The target was 2-amino-4-hydroxy-6-hydroxymethyldihydropteridine diphosphokinase, from Pseudomonadota: MKMISVYIGIGSNIDKRKNIQGSLNDLKSSFSEIKISPIYQSKPIGMIGDDFYNLVVKIKTSLGIEDLELKLREIEYRFGRKRNQPPHTSRTLDIDLLLFGDIISSEHNIPRDDITNYSFVLKPLCDIEPDLIHPVIGEKISTLWEKFDISTQPIKSIEADTFQNI

The starting binder was a nanobody, numbered here straight along its chain: QVQLQESGGGLVQPGGSLRLSCAASGSITKMRELGWYRQPPGKQREWVATIDRYDDLYYADSVKGRFAISRDNAKNTVYLQMNDLKPEDTAVYYCNAIRMRRASWGQGTQVTVSS

Predicted structure:
């Protein structure tokens, strides 16, 4: 059975320690070989709310991409938007698939361009996979980070001591 | 960042219908949520409807059953079909798009429902 390395972005700006911890617990119970980046804080834009926490998680799985997306959607709903309730401008839990091995798919939006567009995705990915080659750009993640203009998107690392199992 | 432009507002009699359009300058398939809000005269902006990236639809109680949100990914356009309009639906209607921590907003289109 072939195991694929997968990279997932996680973000939250309401009850964010609780929602992030809960999602990490679910990921650990569902997948093996999980690796968790440092967590970064950044400000929302165009919406009212608390600062966001963002991180990147590496997992390995034998699931196909569609089944994985369904699993991630289930976790997102458990700690995020509840069924039959109106949405909120605050984001309780956002989970995005960033990379699925070296697959390039416009249908699934991977590699997700968030990797190169947002410091709060690129930096945590770089922290856990500096030598990973971006499947489209063909450069190391660390090289992409060195080129990123952080002054346009400041972020701040947070202390991880309030999170269990990190 | 995506720019949004609403159109389709106007003056309509009670019980009438309007269809609002929101044209995006780029792909809407990457948005986590697309939505409509409105600001009635002298009131704060209030939520109307949302379509999320899974095509789940959400409506404020005041419009449920009368309004329908939809999207056309090929045209990068979001729609709000408004039926059985009432005077209390009079407002400036705004579309928005949420991607990551950014919300983008249109400039608004006026809807006026009066006899």
């Amino acid at each position: 059975m072939k195991m694929i390395s997968v990279y997932i972005g996680i973000g939250s700006n309401i009850d964010k320690r609780k929602n992030i911890q809960g999602s990490l617990n679910d990921l650990k119970s569902s997948f093996s070989e999980i690796k968790i980046s440092p967590i970064y804080q950044s400000k929302p834009i165009g919406m009212i709310g608390d600062d966001f926490y963002n991180l990147v998680v590496k997992i390995k799985t034998s699931l196909g991409i569609e089944d994985l997306e369904l699993k991630l959607r289930e976790i997102e709903y458990r700690f995020g938007r509840k069924r039959n309730q109106p949405p909120h401008t605050s984001r309780t839990l956002d989970i995005d698939l960033l990379l699925f091995g070296d697959i390039i798919s416009s249908e699934h939006n991977i590699p997700r361009d968030d990797i190169t567009n947002y410091s709060f995705v690129l930096k945590p990915l770089c922290d856990i996979e500096p030598d990973l080659i971006h499947p489209v750009i063909g450069e190391k993640i660390s090289t992409l980070w060195e080129k990123f203009d952080i002054s346009t998107q400041p972020i701040k690392s947070i202390e991880a001591d309030t999170f269990q199992n990190i | 960042q995506v720019q949004l432009q609403e159109s389709g507002g106007g003056l309509v009699q009670p019980g009438g219908s309007l269809r609002l359009s929101c044209a995006a300058s780029g792909s809407i398939t990457k948005m986590r949520e697309l939505g409509w809000y409105r600001q009635p005269p002298g009131k704060q902006r209030e939520w109307v409807a949302t379509i999320d990236r899974y095509d789940d639809l959400y409506y404020a109680d005041s419009v449920k059953g009368r309004f329908a949100i939809s999207r056309d990914n090929a045209k990068n356009t979001v729609y709000l079909q408004m039926n059985d309009l009432k005077p209390e639906d009079t407002a400036v209607y705004y579309c928005n798009a949420i991607r990551m921590r950014r919300a983008s907003w249109g400039q608004g289109t006026q809807v006026t429902v009066s006899s």

All the structures and binding effects in this talk are computed estimates, and only experiments could confirm them.

### E33Q/D52L

E33Q/D52L was likely, relative to the starting design, detrimental to binding the target, so the start remained the current lead. In CDR1, Glu33 had formed salt bridges with target Arg81 and Arg91; Gln33 instead hydrogen-bonded to the backbone of His88. In CDR2, Asp52 had only grazed Tyr77 and Arg81, and Leu52 held no steady contact. Both changes removed negative charge near target arginines, which may explain the drop, though the pair can't be separated.

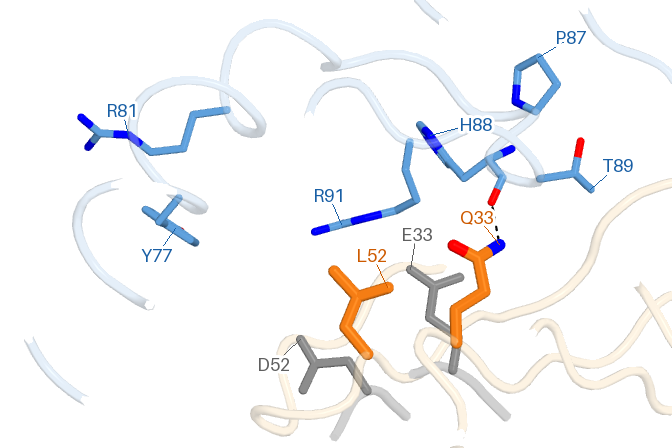
Close-up of E33Q/D52L, with the old side chains gray, the new ones orange and target residues including Arg81, His88 and Arg91 blue. In every panel, a dashed line is a polar contact in that particular model; the text counts only contacts that most of the models share.

### R101N

As for R101N, the binder was predicted to end up binding better, and this change became the current lead. Arg101, in CDR3, had hydrogen-bonded to target Ser42 and packed against Pro44, Phe52 and Phe120. Asn101 kept the Ser42 bond, added one to Asn54, and still lay against both phenylalanines. The backbone pairing with Ile45 survived too. A short, polar, uncharged side chain probably suits this spot better than a long charged one.

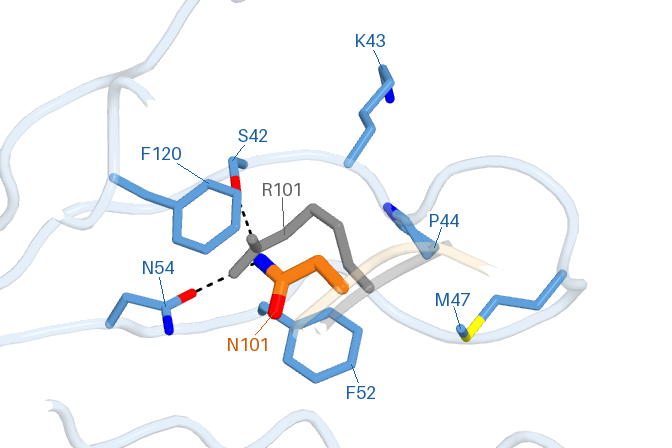
Close-up of R101N near target Ser42, Asn54, Phe52 and Phe120.

### D56N/A103I

Scoring D56N/A103I suggested poorer binding to the target, so the lead still carried only R101N. In CDR2, Asp56 had a salt bridge with target Arg73 and a hydrogen bond to Tyr77; Asn56 kept only the second. In CDR3, Ile103 held the same contacts as Ala103: backbone pairing with Ile45 and packing on Gly46 and Met47. Elsewhere, binder Arg32 lost its salt bridge with Glu76. The contacts don't settle which change was responsible.

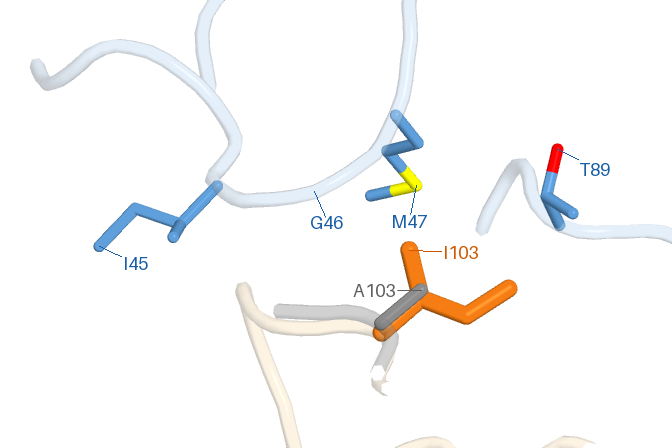
Close-up of A103I beside target Ile45, Gly46 and Met47.

### Y58K/R102L

Y58K/R102L was likely, relative to the current lead, neutral for binding the target, and neither change was kept. Tyr58, in CDR2, had rested on target Pro87, whereas Lys58 came only marginally near Arg83. In CDR3, Leu102 kept Arg102's packing on Ile45 and Tyr118 and reached Phe120 as well. That extra nonpolar contact may have offset what was lost at position 58.

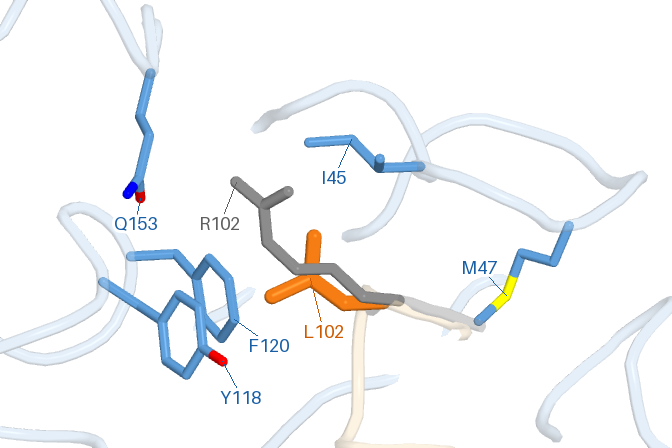
Close-up of R102L near target Ile45, Tyr118 and Phe120.

### K30L/M100W

As for K30L/M100W, the binder was predicted to end up binding better, and both changes joined R101N in the lead. In CDR1, Leu30 gave up Lys30's salt bridge with target Asp113 but still packed on Asn109 and kept its backbone hydrogen bond to Arg112. In CDR3, Met100 had touched Asp96, Asp114, Tyr118 and Phe120. Trp100 kept contact with all four, through a hydrogen bond in Asp114's case, and spread onto Gly9, Ile10, Gly11 and Asp94. The larger aromatic surface is a plausible source of the gain, but the two changes were never tested apart.

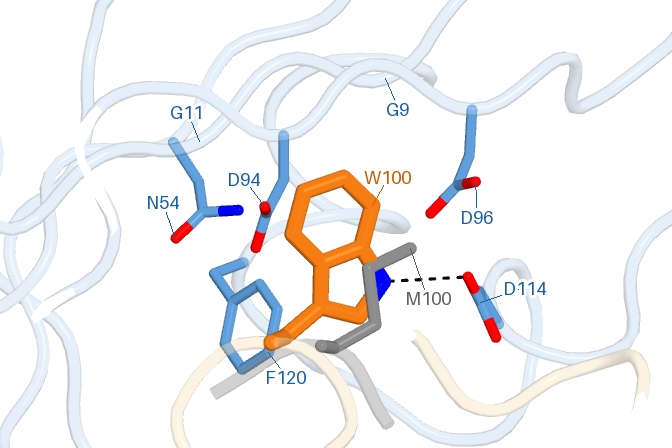
Close-up of M100W among target Gly9, Gly11, Asp94, Asp96, Asp114 and Phe120.

### Y58R

Scoring Y58R suggested unchanged binding to the target, and the lead kept Tyr58. In this lead, Tyr58 packed on target Arg83 and Asn84. Arg58 stayed on Arg83 and hydrogen-bonded to the backbone of Arg83 and Gln85. The cost of placing one positive charge beside another may have cancelled the benefit of those new bonds.

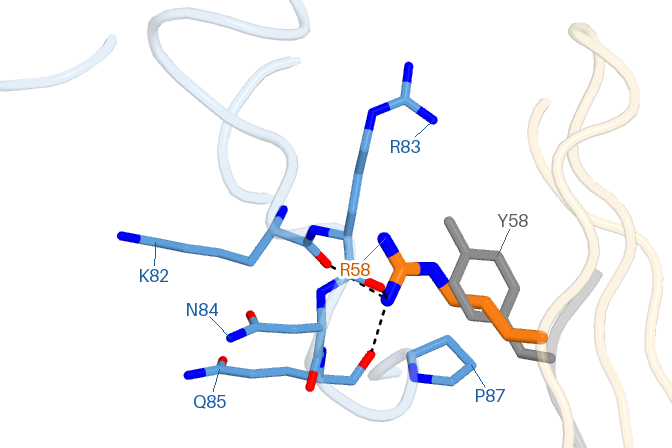
Close-up of Y58R near target Arg83, Asn84 and Gln85.

### E33Q/Y54H

E33Q/Y54H was likely, relative to the current lead, neutral for binding the target, so Glu33 and Tyr54 stayed. Gln33 lost the salt bridge with target Arg91 and hydrogen-bonded to the backbone of Pro87. In CDR2, His54 kept Tyr54's packing on Arg73 and Tyr77 and its hydrogen bond to Glu76. Binder Asp52 now formed a salt bridge with Arg91, perhaps covering for the missing glutamate. In the first variant, Asp52 had been replaced too.

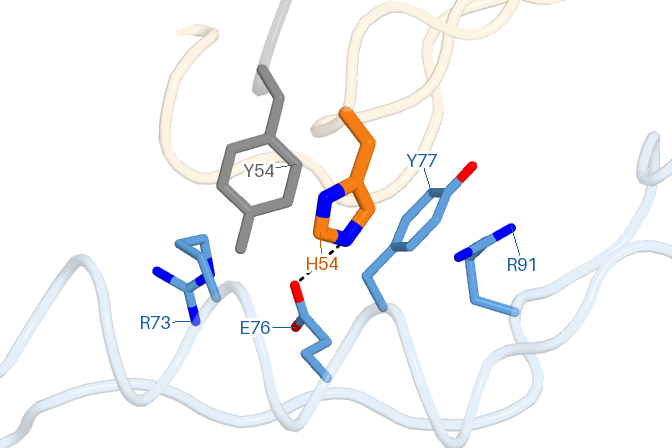
Close-up of Y54H near target Arg73, Glu76 and Tyr77.

### Y54W

As for Y54W, the binder was predicted to end up binding about as well as before, and the lead was unchanged. Trp54 still packed on target Arg73, but it lost Tyr54's contact with Tyr77 and its hydrogen bond to Glu76. With nothing else altered, this suggests that an aromatic ring against Arg73 may provide much of what this position needs.

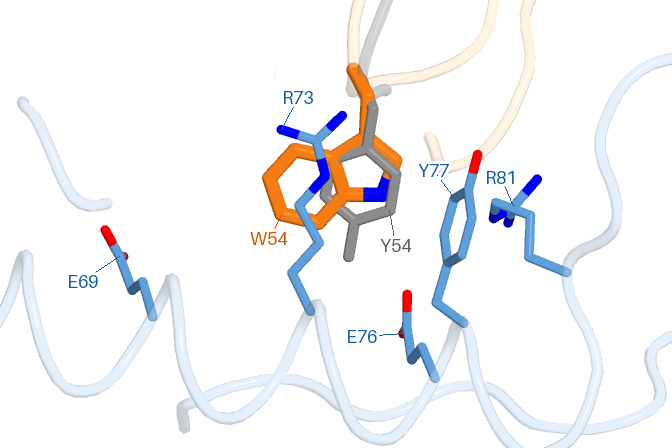
Close-up of Y54W near target Arg73, Glu76 and Tyr77.

### Y58M

Scoring Y58M suggested unchanged binding to the target, and Tyr58 remained in the lead. Met58 packed on target Asn84 and Gln85, where Tyr58 had packed on Arg83 and Asn84. One modest set of contacts replaced another, so this spot probably doesn't depend on a particular side chain.

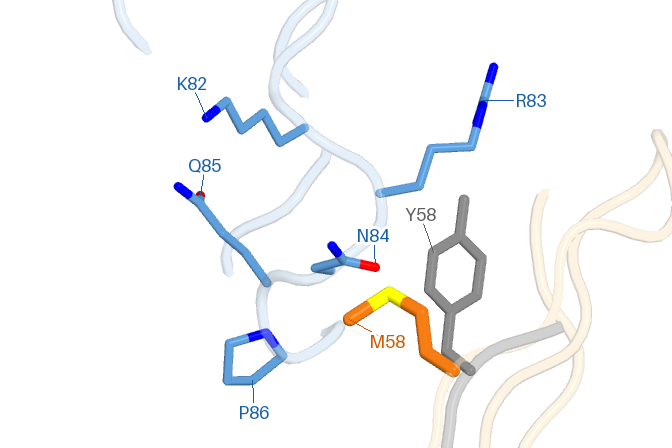
Close-up of Y58M near target Arg83, Asn84 and Gln85.

### Y54V/N101M

Y54V/N101M was likely, relative to the current lead, strongly detrimental to binding the target, and neither change was kept. Val54 made only marginal contact with target Arg73. Met101 lost the hydrogen bonds to Ser42 and the Lys43 backbone, the backbone pairing with Ile45 and the packing on Phe120. It settled instead around Ser12, Asn13, Phe52, Thr92, Leu93 and Asp94. Methionine's nonpolar side chain probably couldn't replace asparagine's hydrogen bonds, though losing the ring at 54 may have contributed.

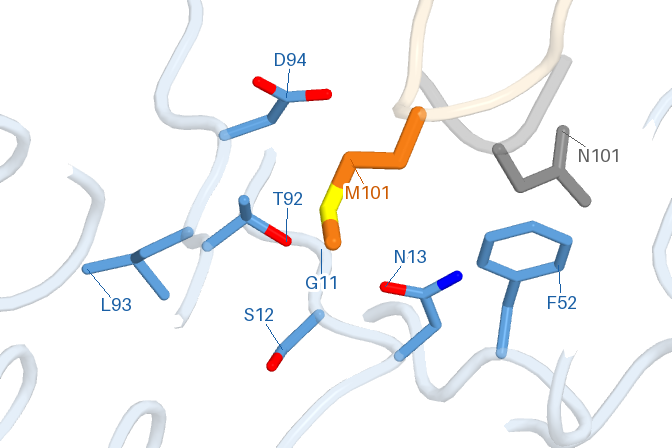
Close-up of N101M, with the old binder laid onto the new pose, near target Asn13, Phe52, Thr92 and Leu93.

### I98T/R102D

As for I98T/R102D, the binder was predicted to end up binding better, and both changes entered the lead alongside K30L, M100W and R101N. Both sit in CDR3. Ile98 had only skimmed target Met47; Thr98 packed on it and hydrogen-bonded to Arg91. Asp102 gave up Arg102's packing on Ile45, but stayed against Tyr118 and hydrogen-bonded to it. The gain may reflect polar side chains meeting polar partners, with the credit shared between the two changes.

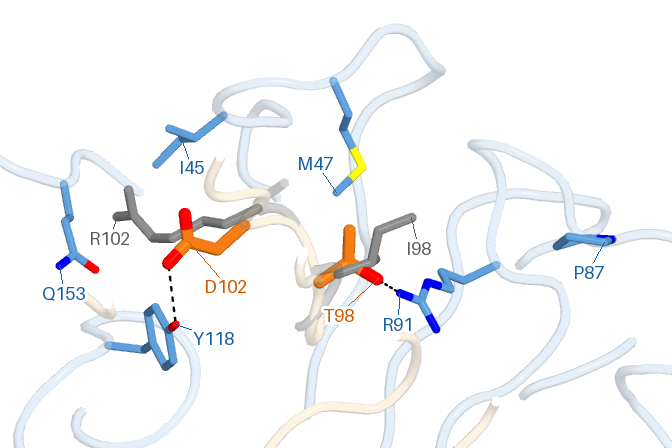
Close-up of I98T/R102D near target Met47, Arg91 and Tyr118.

### M31L

Scoring M31L suggested poorer binding to the target, so the lead kept Met31. This CDR1 residue had no steady target contact, and neither did Leu31. Other binder residues shifted: Arg32 lost a hydrogen bond to the backbone of target Ile95, and Arg99 lost one to Tyr118. The effect may therefore be indirect, but the contacts don't really explain it.

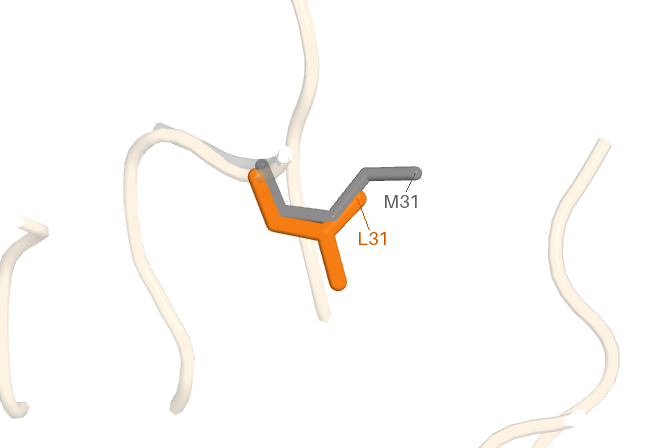
Close-up of M31L, where no target residue is near enough to be drawn.

### R99K/W100H

R99K/W100H was likely, relative to the current lead, strongly detrimental to binding the target, and the lead kept both original residues. In CDR3, Lys99 preserved Arg99's salt bridges with target Asp113 and Asp114, but lost the hydrogen bond to Tyr118. His100 hydrogen-bonded to Asp96 and Asp114, yet gave up Trp100's packing on Gly9, Ile10, Gly11, Asp94 and Tyr118. The smaller ring's reduced coverage is the likelier reason, although the changes came together.

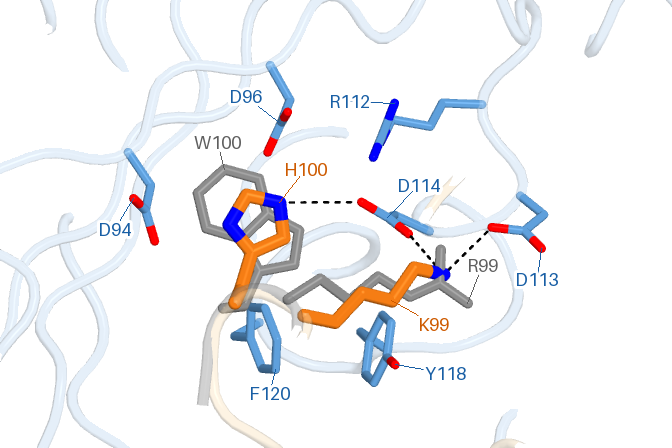
Close-up of R99K/W100H near target Asp96, Asp113, Asp114, Tyr118 and Phe120.

### D56S

As for D56S, the binder was predicted to end up binding about as well as before, and Asp56 stayed in the lead. Asp56 had hydrogen-bonded to target Tyr77 and formed a salt bridge with Arg83; Ser56 held no steady contact. Those interactions apparently contributed little overall. That also leaves the earlier loss with D56N/A103I unexplained.

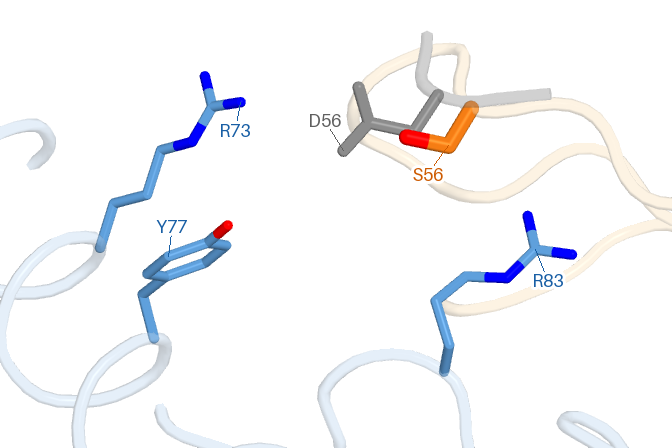
Close-up of D56S near target Arg73, Tyr77 and Arg83.

### R53Y/W100F

Scoring R53Y/W100F suggested much poorer binding to the target, so neither change was carried forward. In CDR2, Arg53 had formed a salt bridge with target Asp96 and a hydrogen bond to the backbone of Ile95; Tyr53 held nothing steadily. Phe100 still packed on Gly9, Asp96 and Phe120, but lost Trp100's hydrogen bond to Asp114 and its contacts with Ile10, Gly11, Asp94 and Tyr118. Losing the positive charge opposite Asp96 probably hurt, but the share due to Phe100 is unknown.

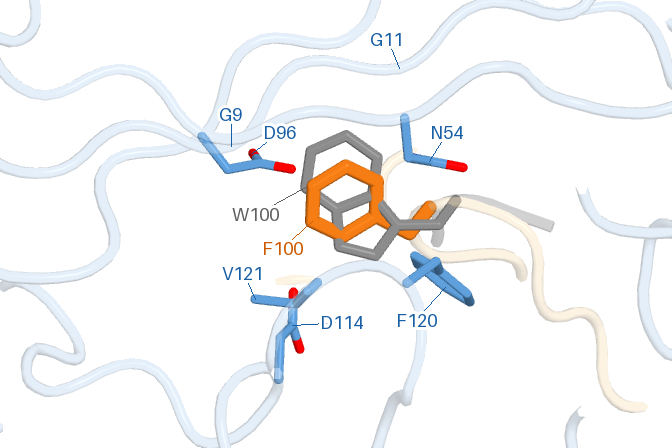
Close-up of W100F near target Gly9, Asp96, Asp114, Phe120 and Val121.

### L30R/D56N

L30R/D56N was likely, relative to the current lead, neutral for binding the target, and Leu30 and Asp56 remained. Arg30 formed a salt bridge with target Asp113 and kept both the packing on Asn109 and the backbone hydrogen bond to Arg112. Asn56 came only marginally near Arg83. At position 30, charge pairing may simply have taken the place of leucine's nonpolar packing.

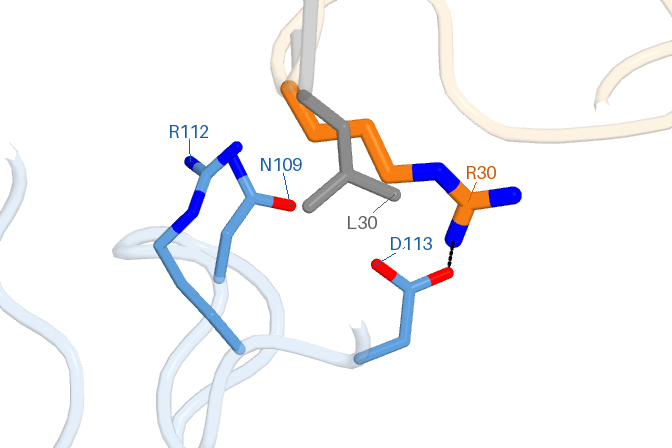
Close-up of L30R near target Asn109, Arg112 and Asp113.

### Y54N/R99K

As for Y54N/R99K, the binder was predicted to end up binding worse, and the lead kept Tyr54 and Arg99. Asn54 hydrogen-bonded to target Tyr77 and packed on it, but lost Arg73 and Glu76. Lys99 again held Asp113 and Asp114 without the hydrogen bond to Tyr118. The missing aromatic ring at 54 may be the main cost, though the lysine can't be excluded.

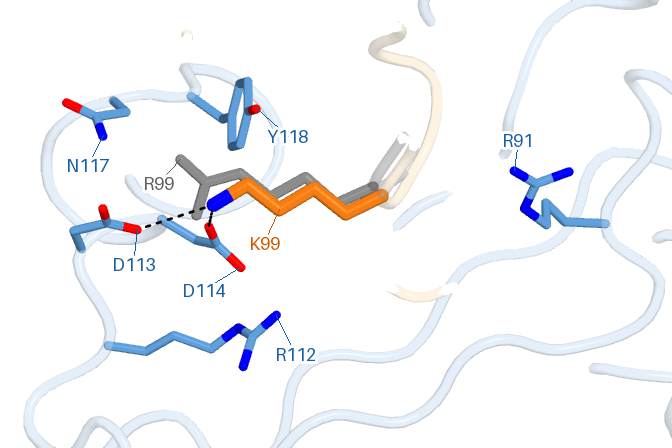
Close-up of R99K near target Arg112, Asp113, Asp114 and Tyr118.

### D56T/Y58I

Scoring D56T/Y58I suggested unchanged binding to the target, and neither change was adopted. Thr56 packed on target Arg83 in place of Asp56's hydrogen bond to Tyr77 and salt bridge with Arg83. Ile58 lost Tyr58's packing on Pro87 and came only marginally near Arg83, Gln85 and Pro86. Both positions probably lie where contacts are too weak to matter much.

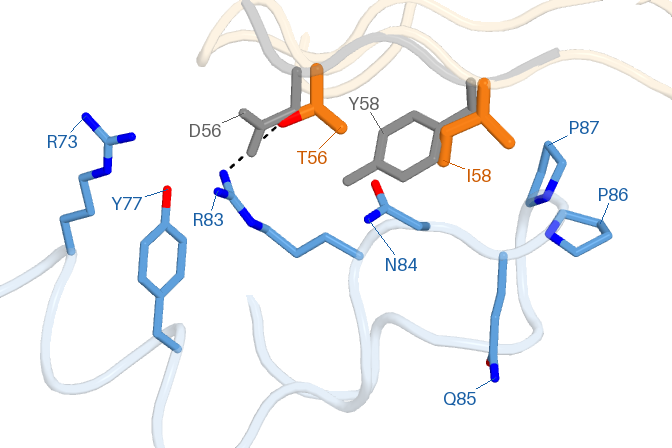
Close-up of D56T/Y58I near target Tyr77, Arg83, Gln85 and Pro87.

### The final lead

The best design overall was the I98T/R102D variant, which also carried K30L, M100W and R101N. It was predicted to bind far better than the start: QVQLQESGGGLVQPGGSLRLSCAASGSITLMRELGWYRQPPGKQREWVATIDRYDDLYYADSVKGRFAISRDNAKNTVYLQMNDLKPEDTAVYYCNATRWNDASWGQGTQVTVSS

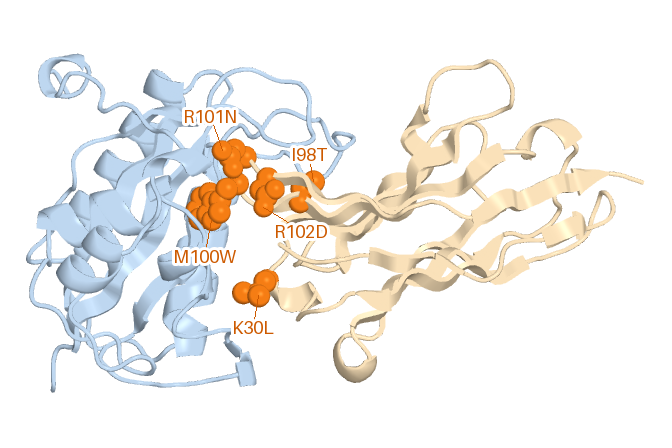
The whole final complex, with the target pale blue, the binder pale orange and the side chains that differ from the start shown as orange spheres.

### What this target wants from a binder

The predictions favor a CDR3 built around a large aromatic residue at 100 and a small polar one at 101. Trp100 covers the target's glycines, Asp94, Asp96 and Phe120; His and Phe both came out far worse, though each had a partner change. Asn101 improved on Arg by itself, and Met there should be avoided. Thr98 and Asp102 are favored as a pair.

Around these, the target's acids call for positive charge: Arg53 facing Asp96, Arg32 facing Glu76, Asp94 and Asp96, and Arg99 facing Asp113 and Asp114. Only 53 and 99 were changed, always in pairs. Near Arg81 and Arg91, it seems wise not to remove the acids at 33 and 52 together.

Position 54 favors an aromatic side chain: Trp was tolerated alone and His in a pair, while Val and Asn appeared in losing pairs. Position 58 accepted everything tried, and 56 accepted Ser alone, so neither looks like a strong place to seek gains. Position 30 tolerated Arg in place of Leu within a pair. Met31 is best left alone, even though its contacts don't say why.